A binder for this site on 2-hydroxychromene-2-carboxylate isomerase from Nannocystis has to cover a chemically mixed surface. Small and branched nonpolar residues lie among lysine, arginine and glutamate on the target's helices, next to a loop carrying proline, phenylalanine and asparagine. The problem is to bury the nonpolar parts while leaving the charged and polar groups with a partner or access to water.

Target sequence: MADTIEFFFDVISPYVYLADTLLPGLRSRHPDLEIVHRPILFAGLLKHWGQLGPAEIPSKRVFMFKDILRRAAEQGVPLRGPASHPFNPLTAQRAILAAPPEQRAAATTAIARAGWGEGAELGDPAVLVAALDRAGLPGAALVARAGDPDIKAALVAETEQAIARGVFGVPSFLVRGELVWGQDRLRDVEAILEGRDPVTPDAAAQLLTRPASANRR

The starting design, a helical minibinder of 67 residues: SLTLAEFTDNLDEAYNLAAEALRLIKEGGATKEEIDAILAKMYELGIKAGYAAAVYEHYKALIREKM

The predicted pose of the binder on its target:
């Protein structure tokens, strides 16, 4: 049976771009793997879970931008960074969601590379159209669809479903029932696919059921 | 408290106002009164949205810098 993983993402995250650049290698090593692309709204996760984004904490923002430069160099991929940050990701996410499921991987790669790899302004609809067109997708139609009420509602619903599944950040991967968060943890996704996950239900349950001996609340 | 749908609608509106203010400044035809009205509305939306407080203040500062 082919394995399926779900990839939860928002192109506002440089780590989504970095994770996306690693996916071809993962597919090559696992030729029967299906990756289901789940565009969601990161700002919606932050709202629900009561979190600050990394760019909202000044020292964390500085660390993040240095970290992605190190990861991009390590991975051998370009990283010029987008023309502005933070940028408005709503149209980009909605355009990807509007694509048929089989086109979402290509749409994601085209948009993330245009912004994070090549320095384009992802808040600009013309940039999105051009990036999608270069990928052989109907960019004007997809970007026009991003304005439709049903697509706006669909992005909200995808975000609500991700929250219900316990997603708290992007990128996240759901693999054989396990939620794995972070570009730097694709090795754990692969270990799970290969049956090498050291986590057992009993070991996890023992740690999760330990009593609290201090509580900030 | 805002639903996710309400939160997202406020984000859309705040971003649209930011884009309009920047367009008016670029064209050079905006009155101070028009820009102040847009900034007041962006402030109101930033408060309502919660999320947009930091992002909203960023756009407000950018607009003020370009004026």
């Amino acid at each position: 049976m082919a394995d399926t993983i779900e990839f939860f993402f928002d192109v506002i995250s440089p780590y989504v771009y970095l994770a996306d650049t690693l996916l071809p290698g993962l597919r090559s090593r696992h030729p029967d793997l299906e990756i289901v692309h789940r565009p969601i709204l990161f700002a919606g996760l932050l709202k629900h879970w009561g979190q600050l984004g990394p760019a909202e904490i000044p020292s964390k923002r500085v660390f993040m931008f240095k970290d992605i430069l190190r990861r991009a160099a390590e991975q051998g991929v370009p990283l010029r960074g987008p023309a502005s940050h933070p940028f408005n990701p709503l149209t980009a996410q909605r355009a990807i969601l509007a694509a048929p499921p089989e086109q979402r991987a290509a749409a994601t790669t085209a948009i993330a590379r245009a912004g994070w790899g090549e320095g384009a302004e992802l808040g600009d609809p013309a940039v999105l159209v051009a990036a999608l067109d270069r990928a052989g997708l109907p960019g004007a139609a997809l970007v026009a669809r991003a304005g439709d009420p049903d697509i706006k509602a669909a992005l909200v619903a995808e975000t609500e479903q991700a929250i219900a599944r316990g997603v708290f950040g992007v990128p996240s991967f759901l693999v054989r029932g396990e939620l794995v968060w972070g570009q730097d943890r694709l090795r754990d996704v692969e270990a799970i696919l290969e049956g090498r996950d050291p986590v057992t239900p009993d070991a996890a349950a023992q740690l999760l059921t330990r009593p609290a001996s201090a509580n900030r609340r | 408290s805002l639903t996710l749908a309400e939160f997202t609608d406020n984000l859309d509106e705040a971003y649209n106002l930011a884009a309009e203010a920047l367009r008016l400044i670029k064209e050079g035809g905006a009155t101070k009164e028009e820009i102040d009205a847009i900034l007041a509305k962006m402030y109101e939306l930033g408060i309502k949205a919660g999320y947009a407080a930091a992002v909203y203040e960023h756009y407000k500062a950018l607009i003020r810098e370009k004026m």

All structures and binding effects here were computed rather than measured, and they could be mistaken.

In the starting model, the binder's first helix supplied most of the interface through Leu4, Phe7, Thr8, Asp12 and Tyr15. The backbone of binder Leu2 formed a hydrogen bond with target Lys47, and Tyr51, on the binder's third helix, rested against target Ala43. This was the initial working design, and each candidate was built from, and compared with, the working design of the moment.

Phe7Leu was assessed, and the candidate was predicted to underperform the working design. On the binder's first helix, Phe7 had lain against target Ala43 and Lys47, whereas leucine kept only Lys47. Binder Leu4 also lost target Gly44, although binder Tyr51 gained a contact with target Ile12. The broad aromatic ring probably covered this stretch of target helix better than a shorter, branched side chain could. Phe7 was retained.

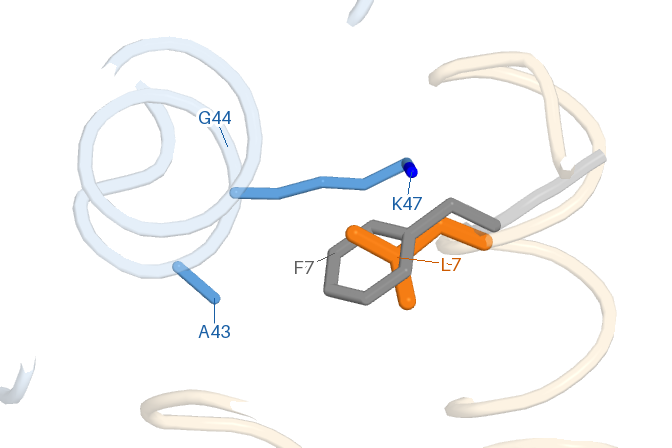
Phe7Leu, with the old side chain in gray, the new one in orange, and target Ala43, Gly44 and Lys47 in blue. Each close-up shows one of several predicted models, with close polar atoms joined by dashes; the text follows the consensus of the predictions, so the two can differ.

Where Thr8Trp was made, predicted affinity fell sharply. Thr8, on the first helix, had sat against target Val156, and with tryptophan there the binder could not be placed reliably on the target. A bulky indole may simply not have fitted a space that suited threonine, though there were no dependable contacts to confirm this. The mutation was dropped.

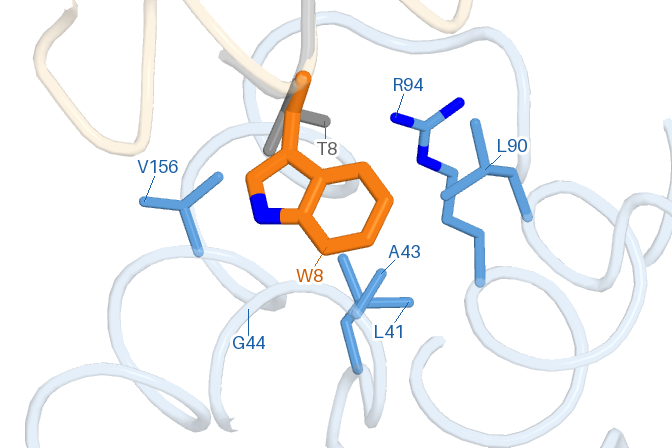
Thr8Trp, shown with target Leu41, Ala43, Gly44, Leu90, Arg94 and Val156.

In terms of predicted binding, Leu4Val made the candidate inferior to the working design. Leu4, early in the first helix, had nestled among target Gly44, Val156, Thr159 and Glu160, bridging separate helical segments. The valine candidate had no well-defined binding position. Valine is also hydrophobic, but it is shorter and branches next to the backbone, so it presumably could not reach as far into this hollow. Leu4 stayed.

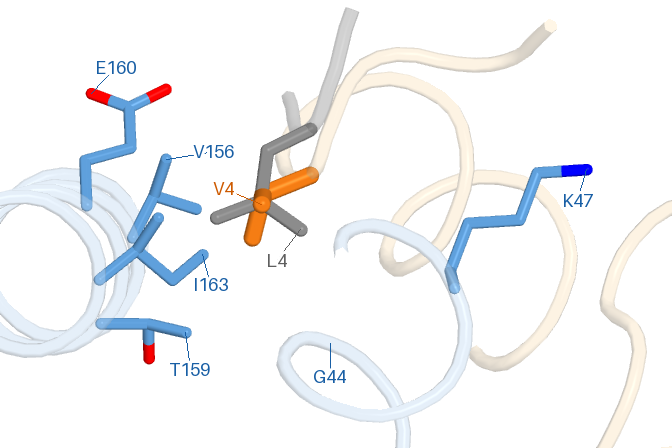
Leu4Val, shown with target Gly44, Lys47, Val156, Thr159, Glu160 and Ile163.

After Leu11Tyr, modelled binding deteriorated greatly. Leu11, on the first helix, had only grazed target Leu41, Ala43 and Leu90, and the tyrosine candidate yielded no trustworthy complex. Light contact need not mean spare room: the longer, rigid side chain may have crowded these nonpolar neighbours or buried its hydroxyl without a partner. The working design kept Leu11.

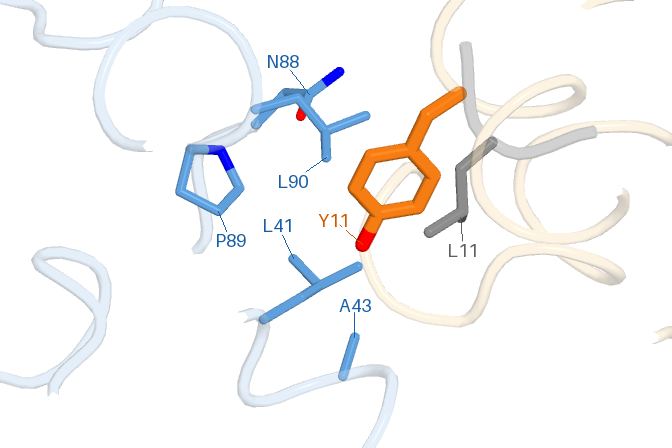
Leu11Tyr, shown with target Leu41, Ala43, Asn88, Pro89 and Leu90.

The model indicated that Leu4Asn severely weakened the interface. Leucine's packing with target Gly44, Val156, Thr159 and Glu160 gave way to an uncertain placement of the binder. Asparagine is close to leucine in shape, but its amide is costly to strip of water unless it finds hydrogen bonds. Since valine had cost less, nonpolar character appeared to matter here as well as reach. This candidate was set aside.

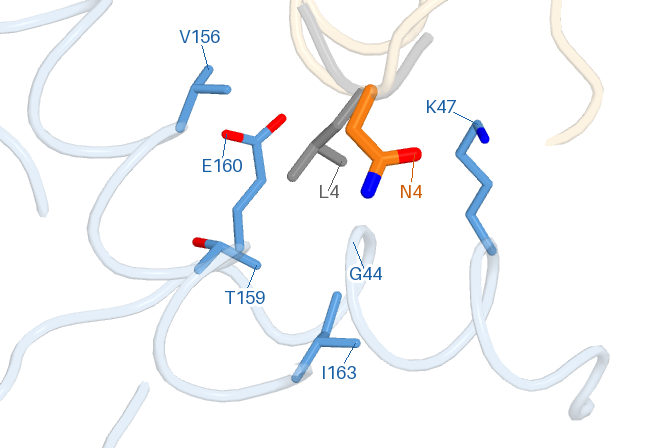
Leu4Asn, with the variant laid onto the earlier design's pose beside target Gly44, Lys47, Val156, Thr159, Glu160 and Ile163.

Within the binder, the Thr3Glu change decreased predicted affinity. Thr3 lay in the loop before the first helix and only brushed target Lys47. A glutamate might in principle pair with that lysine, but no reliable bound arrangement emerged. Threonine just ahead of a helix often caps it by accepting a backbone hydrogen bond, so loss of such a cap was one possible, unconfirmed cause. Thr3 was kept.

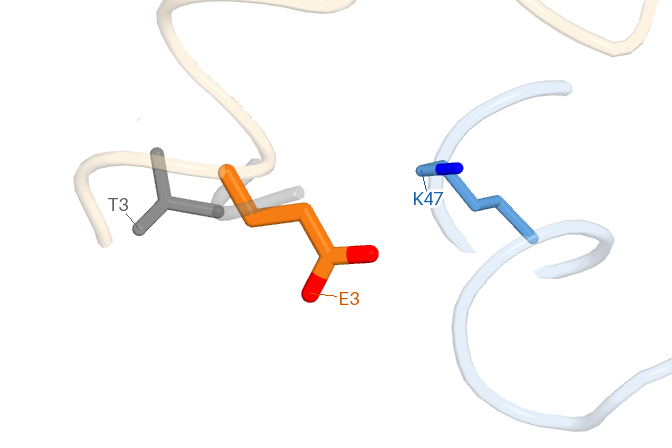
Thr3Glu, shown with target Lys47.

Asp12Glu was assessed, and the candidate was predicted to outperform the working design. Asp12, on the first helix, had formed a salt bridge with target Arg94. Glutamate preserved it, added a salt bridge to target Lys152 and lay against target Leu90. The extra methylene probably gave the carboxylate the reach to engage both basic residues while offering the leucine some nonpolar surface. Elsewhere, binder Thr8 gained target Leu41, binder Tyr15 gained target Pro89, and binder Tyr51 gained target Leu46. The Glu12 candidate became the working design.

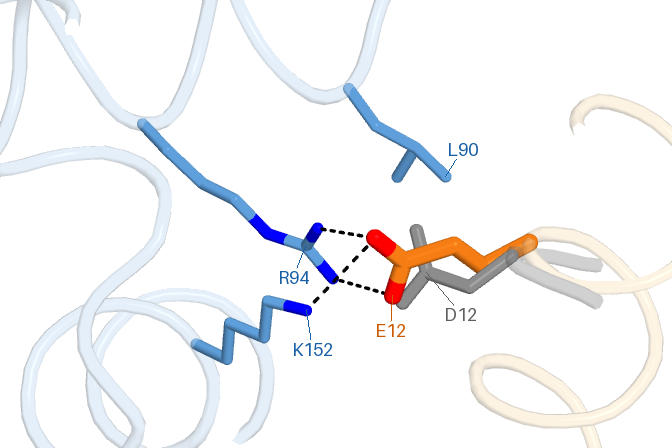
Asp12Glu, shown with target Leu90, Arg94 and Lys152.

Where Tyr59Phe was made, computed affinity was essentially preserved. Tyr59, on the third helix, had skimmed target Pro86, Phe87 and Asn88, and phenylalanine retained only a glancing contact with Pro86. The hydroxyl therefore seemed to contribute little at this edge of the interface. With no clear gain, the working design kept Tyr59.

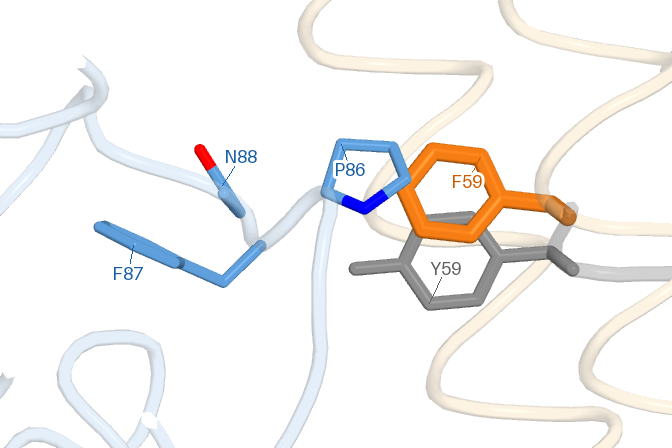
Tyr59Phe, shown with target Pro86, Phe87 and Asn88.

For binding the target, Tyr15Gln was predicted to leave the candidate inferior to the working design. Tyr15, on the first helix, had rested on target Asn88 and Pro89. Glutamine held on to Asn88 and formed a hydrogen bond with target Thr91, but it lost Pro89 and the binder shifted. Binder Leu11 gained a backbone hydrogen bond to target Asn88 and packing with target Leu90, while binder Leu4, Tyr51 and Ala54 parted from target Gly44, Leu46 and Glu56, respectively. The new contacts apparently did not repay the loss of the ring and the original seating, and Tyr15 stayed.

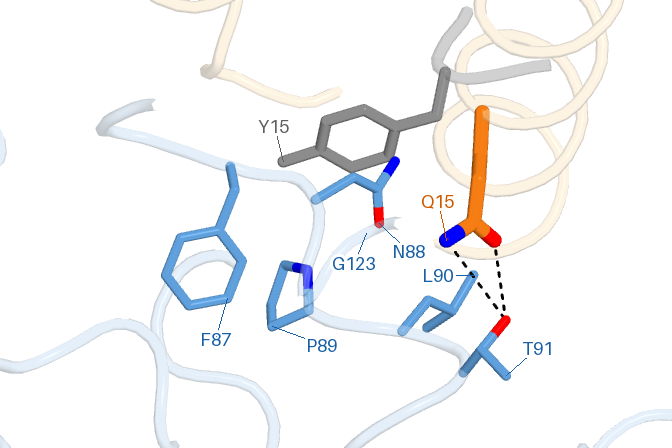
Tyr15Gln, shown with target Phe87, Asn88, Pro89, Leu90, Thr91 and Gly123.

After Gly50Pro, predicted binding improved. Neither residue at this position in the third helix made a persistent contact with the target, so the contacts did not explain the gain. Glycine allows the most backbone freedom and proline the least, and the mutation may have steadied the segment that presents binder Tyr51. Pro50 joined Glu12 in the working design.

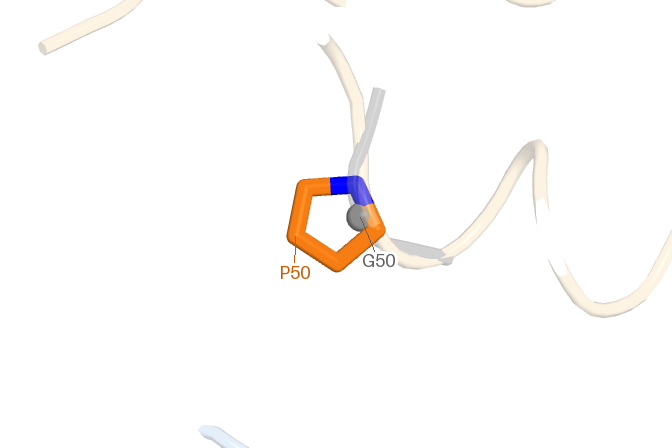
Gly50Pro, with no target residue close enough to be drawn.

According to the model, Tyr15Ser greatly weakened the interface. In the current working design, Tyr15 spread across target Phe87, Asn88 and Pro89, of which serine reached only Asn88. Binder Tyr51 gained a hydrogen bond to the backbone of target Phe87 but lost its packing with target Ala43 and Leu46. Binder Leu11 picked up target Leu41, and binder Ala54 lost target Glu56. Taken with the glutamine result, this suggested that a polar group could not substitute for a broad ring along the target loop. The mutation was not carried forward.

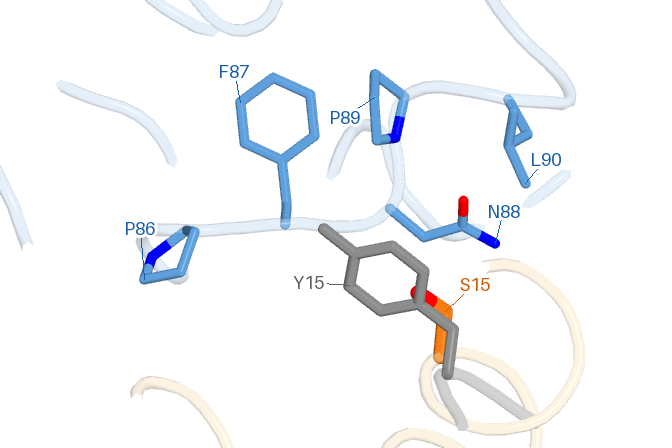
Tyr15Ser, shown with target Pro86, Phe87, Asn88, Pro89 and Leu90.

The Leu4Tyr change in the binder caused a large decrease in predicted affinity. Leucine had still occupied the hollow lined by target Gly44, Val156, Thr159 and Glu160, whereas tyrosine left the binding geometry unresolved. The ring was probably too large or too rigid for the space. With smaller, polar and larger replacements all disfavored, the site seemed to select for both size and hydrophobicity, and Leu4 was retained.

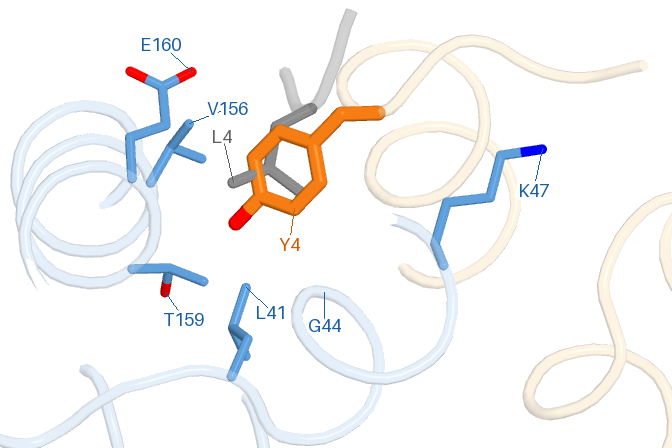
Leu4Tyr, shown with target Leu41, Gly44, Lys47, Val156, Thr159 and Glu160.

Ala53Gly was assessed, and in the prediction it underperformed the working design. Neither residue at this third-helix position had a lasting contact with the target. Along the same helix, however, Tyr51 lost target Leu46, Ala54 lost target Glu56, and Tyr59 lost a hydrogen bond that it had by then formed with the backbone of target Pro86. Glycine favors helices much less than alanine does, so a loosened helix was a plausible cause. Ala53 stayed.

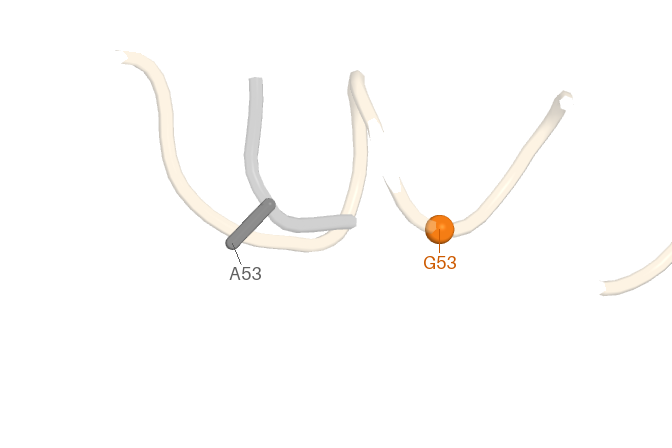
Ala53Gly, with the old binder laid onto the new pose and no target residue close enough to be drawn.

Where Phe7Met was made, modelled affinity dropped steeply. Methionine touched target Ala43 and Lys47 just as phenylalanine had, so the contacts alone did not account for the loss. Since leucine had also fallen short, hydrophobicity seemed insufficient here, and a flat, rigid ring may have matched the alanine methyl and the lysine's hydrocarbon stem more closely. The working design kept Phe7.

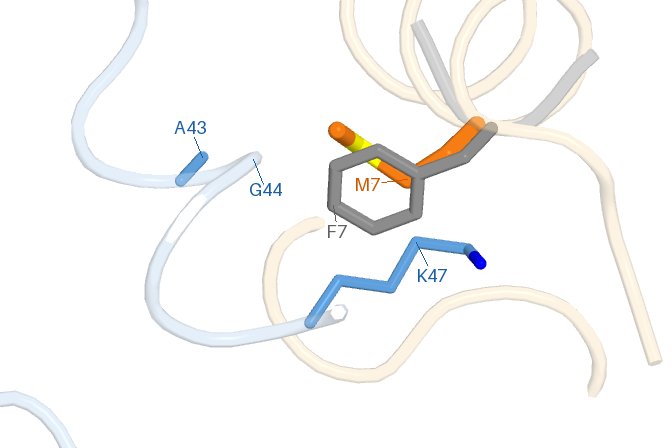
Phe7Met, shown with target Ala43, Gly44 and Lys47.

In terms of expected binding, Ala52Ile made the candidate superior to the working design. Neither alanine nor isoleucine at this third-helix position engaged the target consistently. The only change in contacts was the loss of the hydrogen bond from binder Tyr59 to the backbone of target Pro86, which did not explain the gain but suggested that the bond was dispensable. The larger nonpolar side chain may have improved packing within the binder. Ile52 was carried forward.

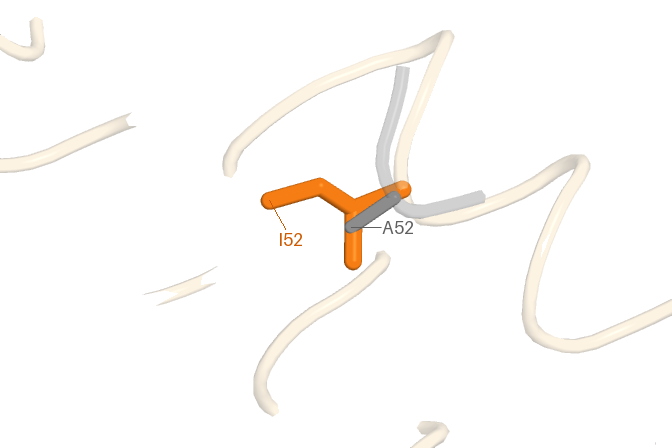
Ala52Ile, with no target residue near enough to be shown.

After Glu65Ser, predicted binding remained comparable. The position lay near the end of the third helix, where neither side chain had a sustained contact with the target, which probably explained why removing the charge mattered so little. Glu65 was left in place.

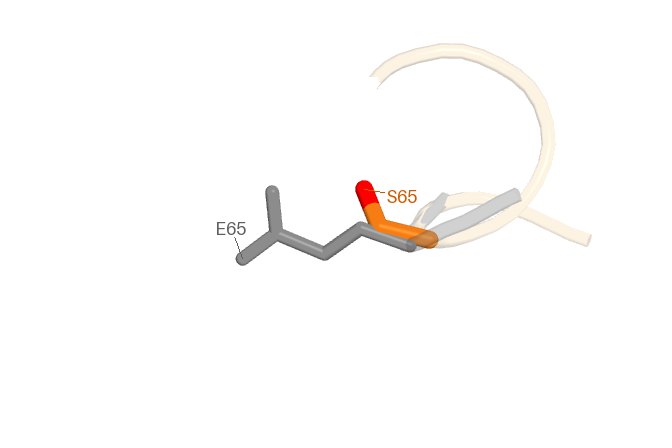
Glu65Ser, with no target residue near enough to be shown.

The best design overall carried Asp12Glu, Gly50Pro and Ala52Ile. It was predicted to bind far better than the starting design, and its interface was modelled with confidence.

Final sequence: SLTLAEFTDNLEEAYNLAAEALRLIKEGGATKEEIDAILAKMYELGIKAPYIAAVYEHYKALIREKM

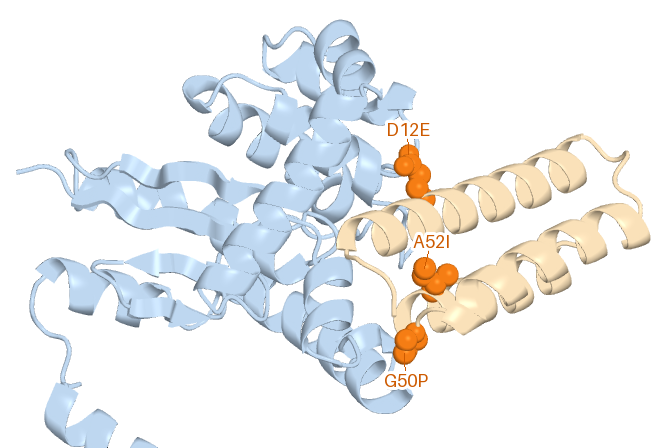
The whole final complex, with the target in pale blue, the binder in pale orange and the side chains that differ from the start as orange spheres.

The predictions favored a binder whose first helix carried the interface with closely fitted side chains. They preferred leucine at position 4, against target Gly44, Val156, Thr159 and Glu160, and an aromatic ring at position 7, over target Ala43 and Lys47. Position 12 did best with an acid long enough to reach both target Arg94 and Lys152, and position 15 with tyrosine along target Phe87, Asn88 and Pro89. From the third helix, Tyr51 met target Ala43 and Leu46, Ala54 met target Glu56, and His58 met target Pro86, although these binder positions were never varied. Away from direct contact, the predictions favored binder Pro50, Ile52 and Ala53, possibly because they held that helix in shape.

The changes to avoid, by the same predictions, were bulky aromatics in place of binder Thr8 or Leu11, a shorter, polar or oversized residue at position 4, loss of the ring at position 7 or 15, glutamate in place of Thr3, and glycine at position 53. The hydroxyl of binder Tyr59 and the charge of binder Glu65 made little predicted difference.